Designing a minibinder for fumarylpyruvate hydrolase

The target is fumarylpyruvate hydrolase from Rhodobacterales.

Target sequence: MSNLFDPAPPVTVPVEGAGGYPIRRIFCIGRNYEAHAAEMGSQADRAAPFFFTKTPSHVVAPGDWAYPPGTSDVHHEVELVVALGADGRVRAAGVGLDMTRRDLQSDAKQRRRPWDVAKDFEGSAILGQMVEATAEDLGVLDISLAVNGDERQSGSTRDMIHGVPALLAHLCGLYTLGAGDIVMTGTPAGVGPVSVGDRLTGRIGFLPEIEVTVVR

Starting binder sequence: HESAIMRELRREIEEAEEEIDRLQDQIRDLVRELKENNASGGDGKKKEKKHEELEAEIAELREEARRVYMALNKLRDEYDAEEEAYERLYGSQ

Every structure and binding effect described here is a computer prediction, with nothing measured.

1. What happens to affinity when R28A, R62M and D77P are introduced into the starting binder, the first baseline? Predicted affinity falls sharply. In the baseline, these residues form salt bridges with the target's E209, E16 and R158, respectively. The variant has no reliable docked position. Removing three charge pairs and putting proline into the second helix could each contribute.

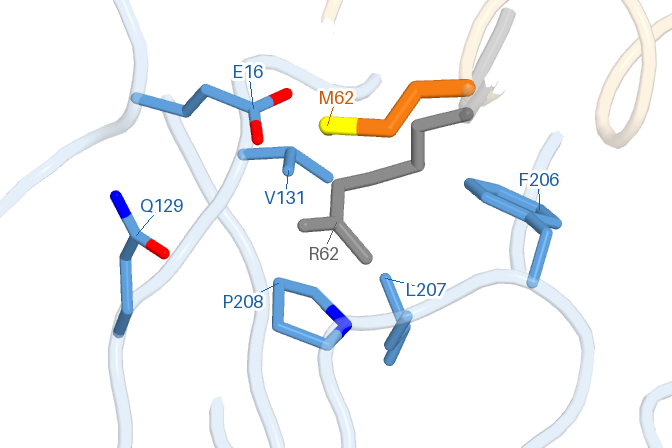
R62M is overlaid on the earlier pose near target E16, F206 and P208, with the old side chain gray, the new one orange and target residues blue. The close-ups each come from a single predicted structure, whose polar contacts are dashed; the text follows the consensus of the predictions, so the two can differ.

2. Would the E12Q variant bind better or worse than the baseline? Neither: it is predicted to bind about the same. Position 12, in the binder's first helix, makes no lasting target contact as either residue. A salt bridge from binder D80 to target R158 disappears at no apparent cost. The baseline stays.

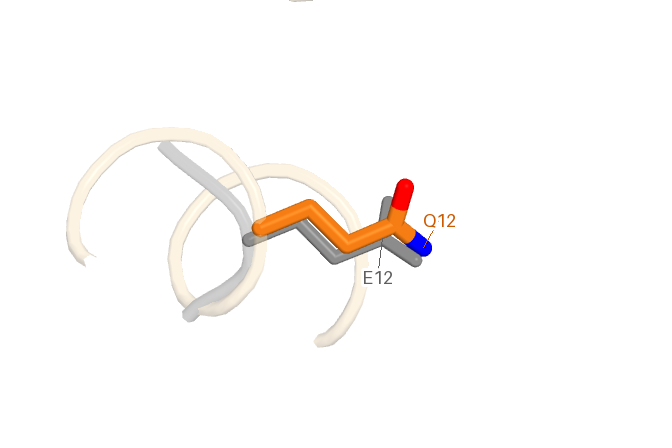
E12Q is shown with no target residue near enough to draw.

3. Is binding preserved in the variant with E15P, E55K and N73A? It is preserved and improved in the prediction. Binder positions 15 and 55 have no steady target contact before or after. In the second helix, N73 packs against target V140 and hydrogen-bonds to its backbone, while A73 keeps only the packing. The bridge from binder D80 to target R158 is also lost. A small nonpolar group may suit the valine, but no single change can be credited. All three enter the new baseline.

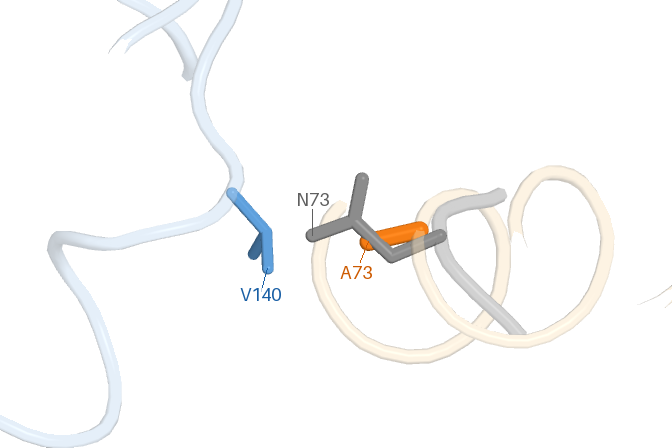
N73A is shown beside target V140.

4. Do Q24N, A59D and D77E make the binder stickier? No, it is predicted to be far less sticky. The shorter N24 loses the hydrogen bond that Q24 makes to the target's G205 backbone. A59 rests against target E16, so D59 brings two negative charges together. E77 gives up the bridge to target R158 and only grazes V140. Binder D80 pairs with R158 and binder R66 hydrogen-bonds to the target's E132 backbone, evidently without making up the loss. The baseline stays.

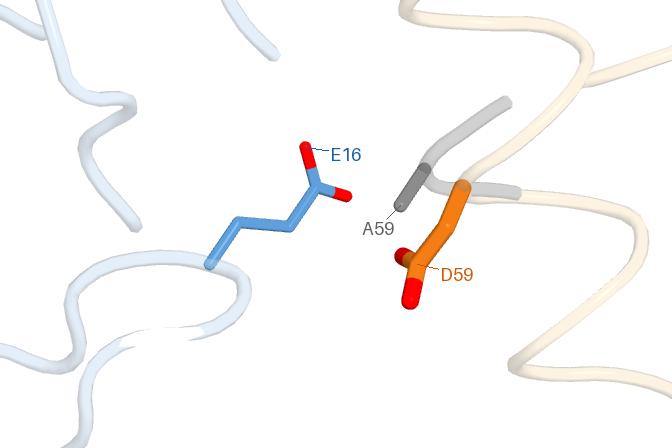
A59D is shown beside target E16.

5. Do Y69H, A73L and D77E leave binding unchanged? No, predicted binding drops steeply. Y69, in the binder's second helix, lies against target L141, G205 and F206 and hydrogen-bonds to both the side chain and backbone of D142. The variant cannot be placed with confidence. Histidine may be too short to do the same work, leucine may crowd target V140, and E77 may miss target R158.

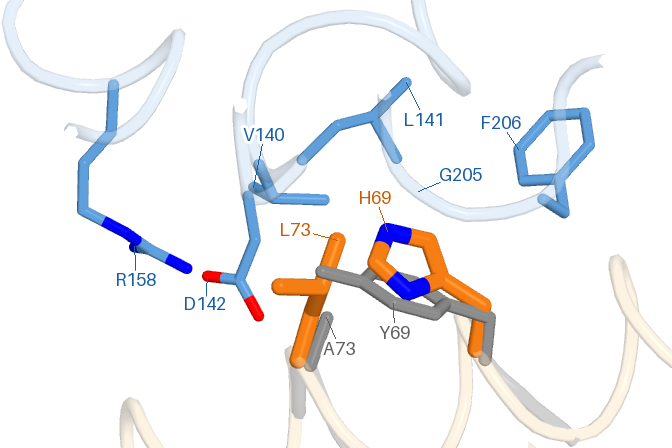
Y69H and A73L are overlaid on the earlier pose near target V140, L141, D142 and F206.

6. What happens to affinity with A65G, R66E and A73G? Computed affinity falls a long way. In the baseline, R66 pairs with target D137 and packs against F206, while A65 brushes F206 and A73 rests on V140. No dependable arrangement emerges for the variant. Plausibly, glutamate repels the target's D137, and the two glycines both remove packing and loosen the helix.

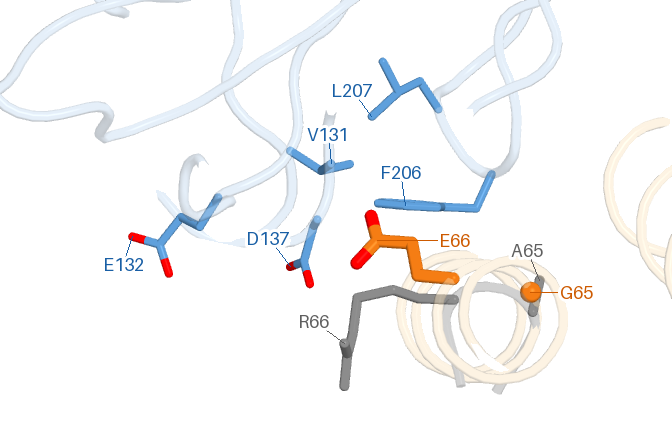
R66E and A65G are overlaid on the earlier pose near target D137 and F206.

7. Would the variant with Q24V, I58L and A73V bind better or worse than the baseline? Much worse, by prediction. V24 loses touch with target G205, L58 skims target E16 as isoleucine does, and V73 still packs on target V140. Binder A59 leaves E16, and binder Y69 loses its hydrogen bond to the target's D142 side chain. Branched valine at 73 might nudge the helix out of place, though the changes cannot be separated.

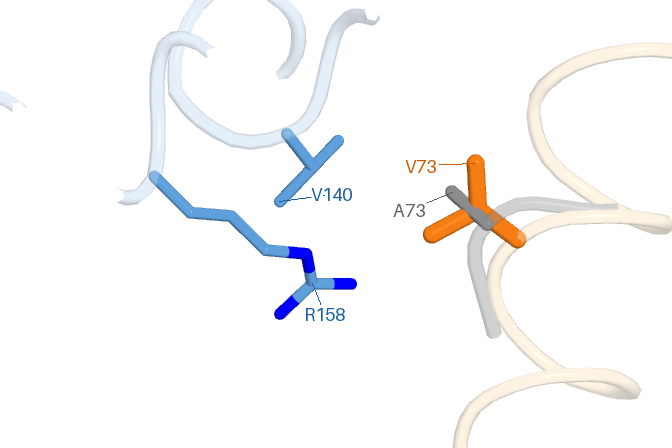
A73V is shown with target V140 and R158.

8. Is binding preserved with A16D, R76Y and D77N? No, it is predicted to be greatly reduced. Binder position 16 stays clear of the target. R76, in the second helix, trades its salt bridge to target D142 for tyrosine packing on V140 and R158. N77 loses the bridge to R158, and binder Y69 loses its bond to the D142 backbone. New contacts from binder M70 to target E136 and binder D80 to target R158 seem a poor exchange.

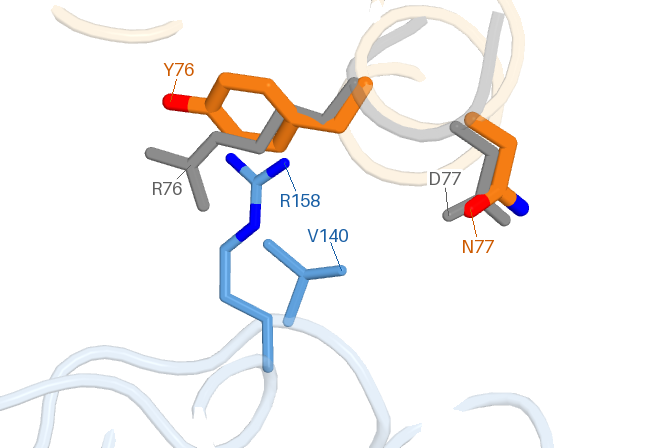
R76Y and D77N are shown near target V140 and R158, with the old binder overlaid on the new pose.

9. Do A65L, Y69K and D77N make the binder stickier? No, it is expected to be much less sticky. How the variant docks is uncertain. Lysine might seem a good partner for target D142, but it lacks the ring that Y69 lays against L141, G205 and F206. Leucine also adds bulk where A65 just reaches target F206, and asparagine removes the charge that pairs with target R158.

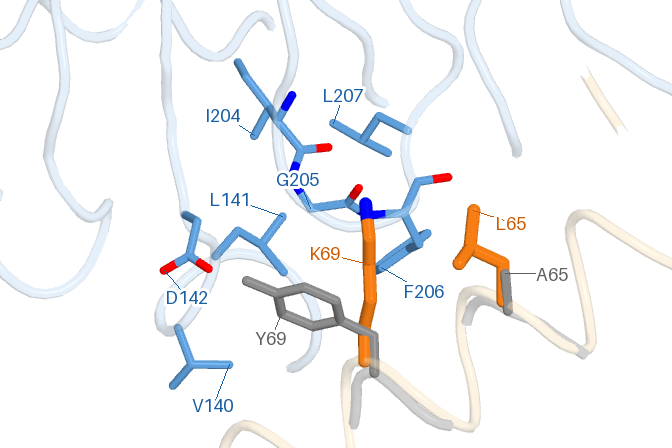
Y69K and A65L are overlaid on the earlier pose near target L141, D142, G205 and F206.

10. Does L89I leave binding unchanged? Yes, predicted binding is essentially unchanged. Near the end of the binder's second helix, neither residue keeps contact with the target, which probably explains the tolerance. The baseline keeps L89.

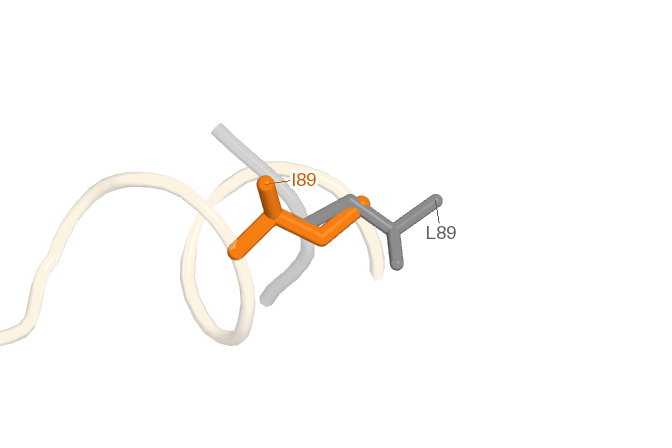
L89I is shown with no target residue within drawing range.

11. What happens to affinity with A59E, R62N and Y69V? Modelled affinity falls heavily. In the baseline, A59 and R62 both lie against target E16, with R62 forming a salt bridge there and also packing on P208. The variant finds no convincing fit. It adds a negative charge near E16, removes a positive one, and strips away the ring and hydroxyl of Y69, all plausible costs.

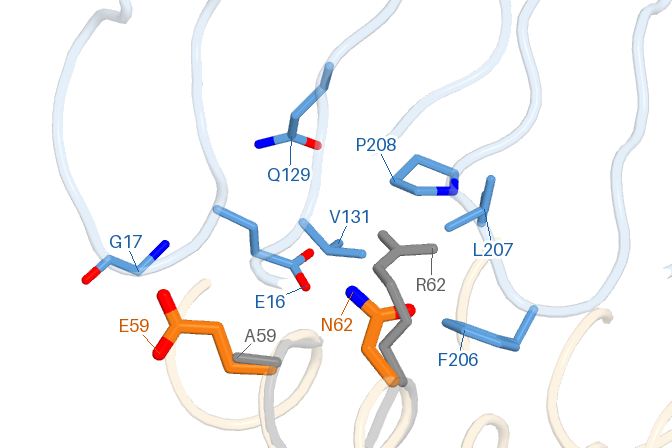
R62N and A59E are overlaid on the earlier pose near target E16 and P208.

12. Would the variant with I58L, R62W and R76W bind better or worse than the baseline? It is predicted to bind far worse. I58 has only a glancing contact with target E16, but R62 and R76 form salt bridges with target E16 and D142. The variant's placement is unresolved. Tryptophan offers a broad packing surface, yet it cannot balance either negative charge.

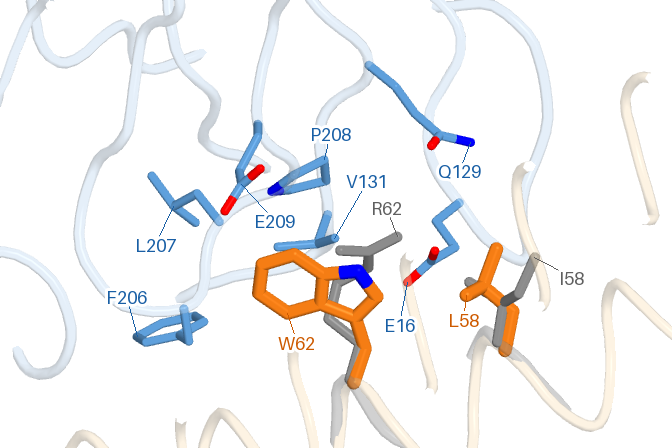
R62W and I58L are overlaid on the earlier pose near target E16, F206 and P208.

13. Is binding preserved in the Y69E variant? No, predicted binding is severely reduced. The tyrosine's packing on target L141, G205 and F206 and its hydrogen bonds to D142 all vanish. The binder docks differently, with E69 making no lasting contact. This lone change shows that position 69 matters, probably because a carboxylate suits neither the nonpolar patch nor the acidic D142.

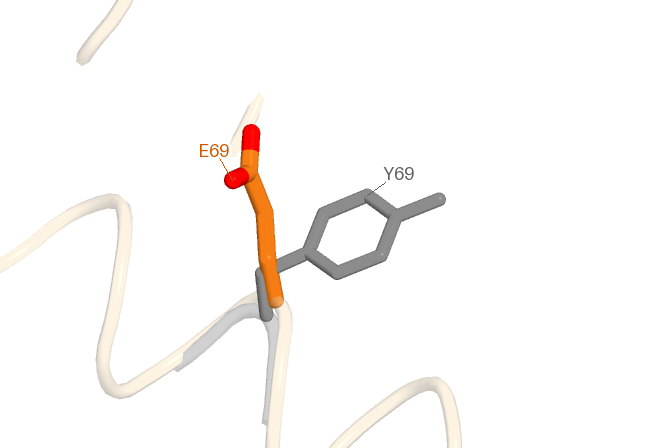
Y69E is shown with the old binder overlaid on the new pose and no target residue close enough to draw.

14. Does R76F make the binder stickier? No, it is computed to be far less sticky. Like tyrosine in round 8, phenylalanine packs on target V140 and R158 in place of bridging to D142, and binder Y69 again loses its bond to the D142 backbone. Binder A59 and R62 also stop packing on target E16. New contacts from binder R66, Y69 and D80 to target D137, V140 and R158, respectively, do not compensate. The positive charge at 76 appears more valuable than aromatic packing.

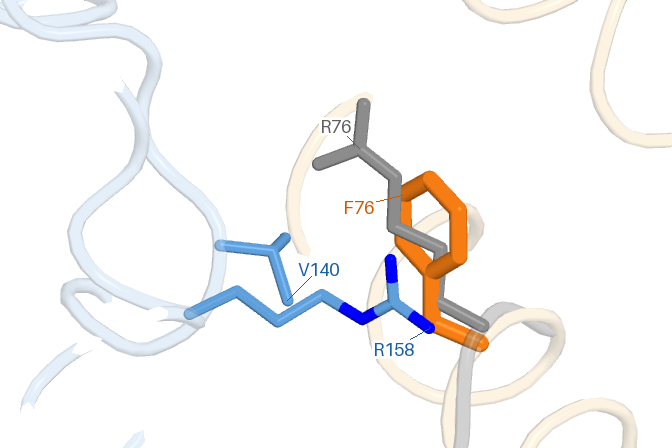
R76F is shown near target V140 and R158, with the old binder overlaid on the new pose.

15. Does Q24L leave binding unchanged? No, predicted binding goes up. In the binder's first helix, Q24 hydrogen-bonds to the target's G205 backbone, whereas L24 lightly touches G205 and F206. Binder R62 gains packing on target V131 and a hydrogen bond to the F206 backbone, while binder A59 leaves target E16. Leucine may supply a nonpolar group with enough reach, since the shorter asparagine and valine make no steady contact, and the improved seating of R62 may also help. Q24L joins the baseline.

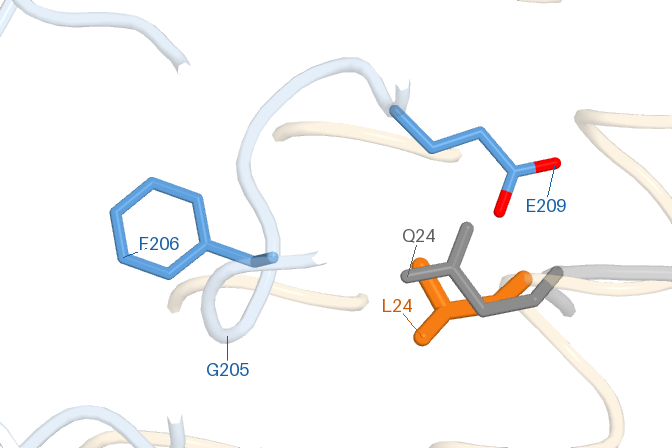
Q24L is shown with target G205, F206 and E209.

16. What happens to affinity with D25A, M70L and Y90N? Predicted affinity holds about steady. Binder positions 25 and 90 have no lasting target contact in either form. M70 packs against target D137, V140 and F206, while L70 retains only D137. The contacts do not explain why that loss costs so little. The baseline stays.

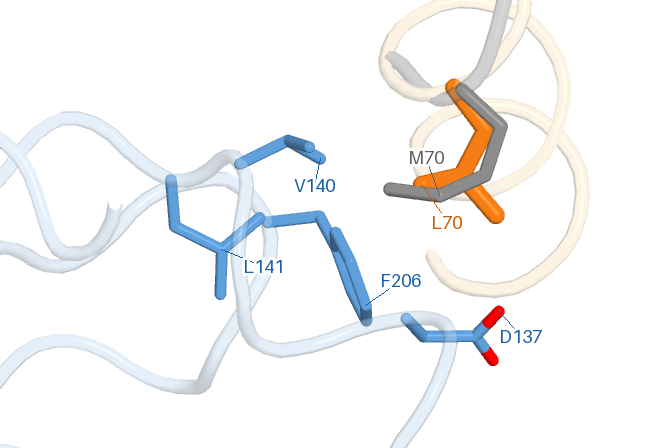
M70L is shown with target D137, V140, L141 and F206.

17. Would the variant with I58V, R62Q and R66Y bind better or worse than the baseline? Far worse, according to the prediction. I58 only skirts target E16, but R62 and R66 pair with target E16 and D137, and both also contact F206. The variant has no trustworthy docked position. Losing both positive charges is a likely cause, though neither is tested alone.

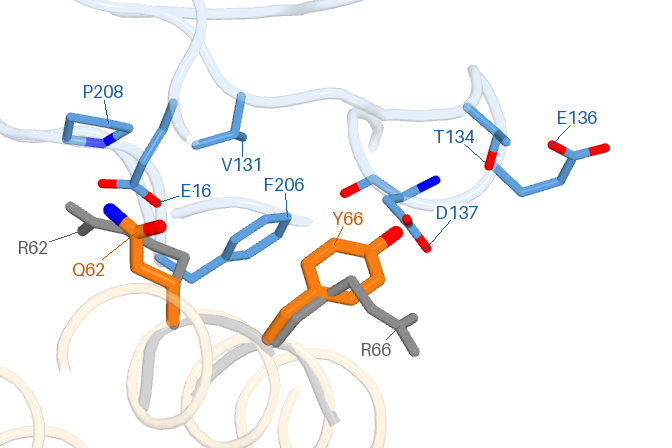
R62Q and R66Y are overlaid on the earlier pose near target E16, D137 and F206.

The best design overall comes from round 15 and carries E15P, Q24L, E55K and N73A. It is predicted to bind better than the starting binder, and its interface is modelled with confidence.

Final binder sequence: HESAIMRELRREIEPAEEEIDRLLDQIRDLVRELKENNASGGDGKKKEKKHEELKAEIAELREEARRVYMALAKLRDEYDAEEEAYERLYGSQ

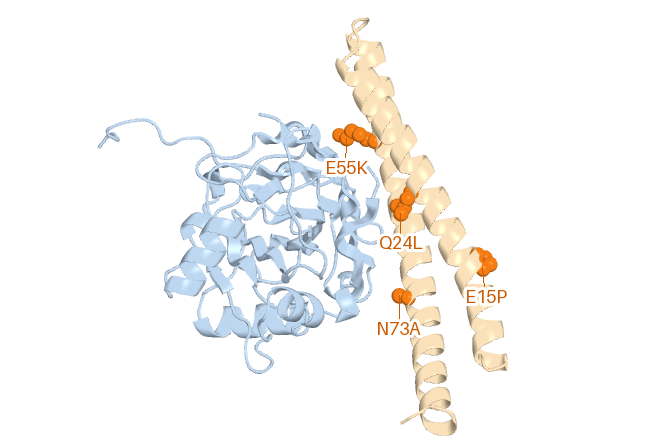
The whole final complex is shown with the target pale blue, the binder pale orange and side chains that differ from the start as orange spheres.

The predictions favor a binder whose second helix lays a tyrosine on the target's L141, G205 and F206 and lines up arginines with the surrounding acidic residues. Binder Y69 and R76, both engaging target D142, have the clearest support, because replacing either alone causes a large predicted loss. Binder R62, R66 and R28 pair with target E16, D137 and E209, and binder D77 pairs with target R158. These look worth keeping, although they are only ever changed in combinations.

The predictions also favor leucine at binder position 24, beside target G205 and F206. Alanine appears to suit position 73, where it packs on target V140 and, in the final design, hydrogen-bonds through its backbone to R158. Position 70 seems to accept methionine or leucine, and the bridge from binder D80 to target R158 appears dispensable.

The changes to avoid are acidic residues facing target E16, D137 or D142, aromatic rings in place of the bridging arginines, and loss of the tyrosine at 69. On weaker evidence, the predictions also discourage glycine or proline in the contacting stretch of the second helix, and extra bulk at binder positions 65 and 73.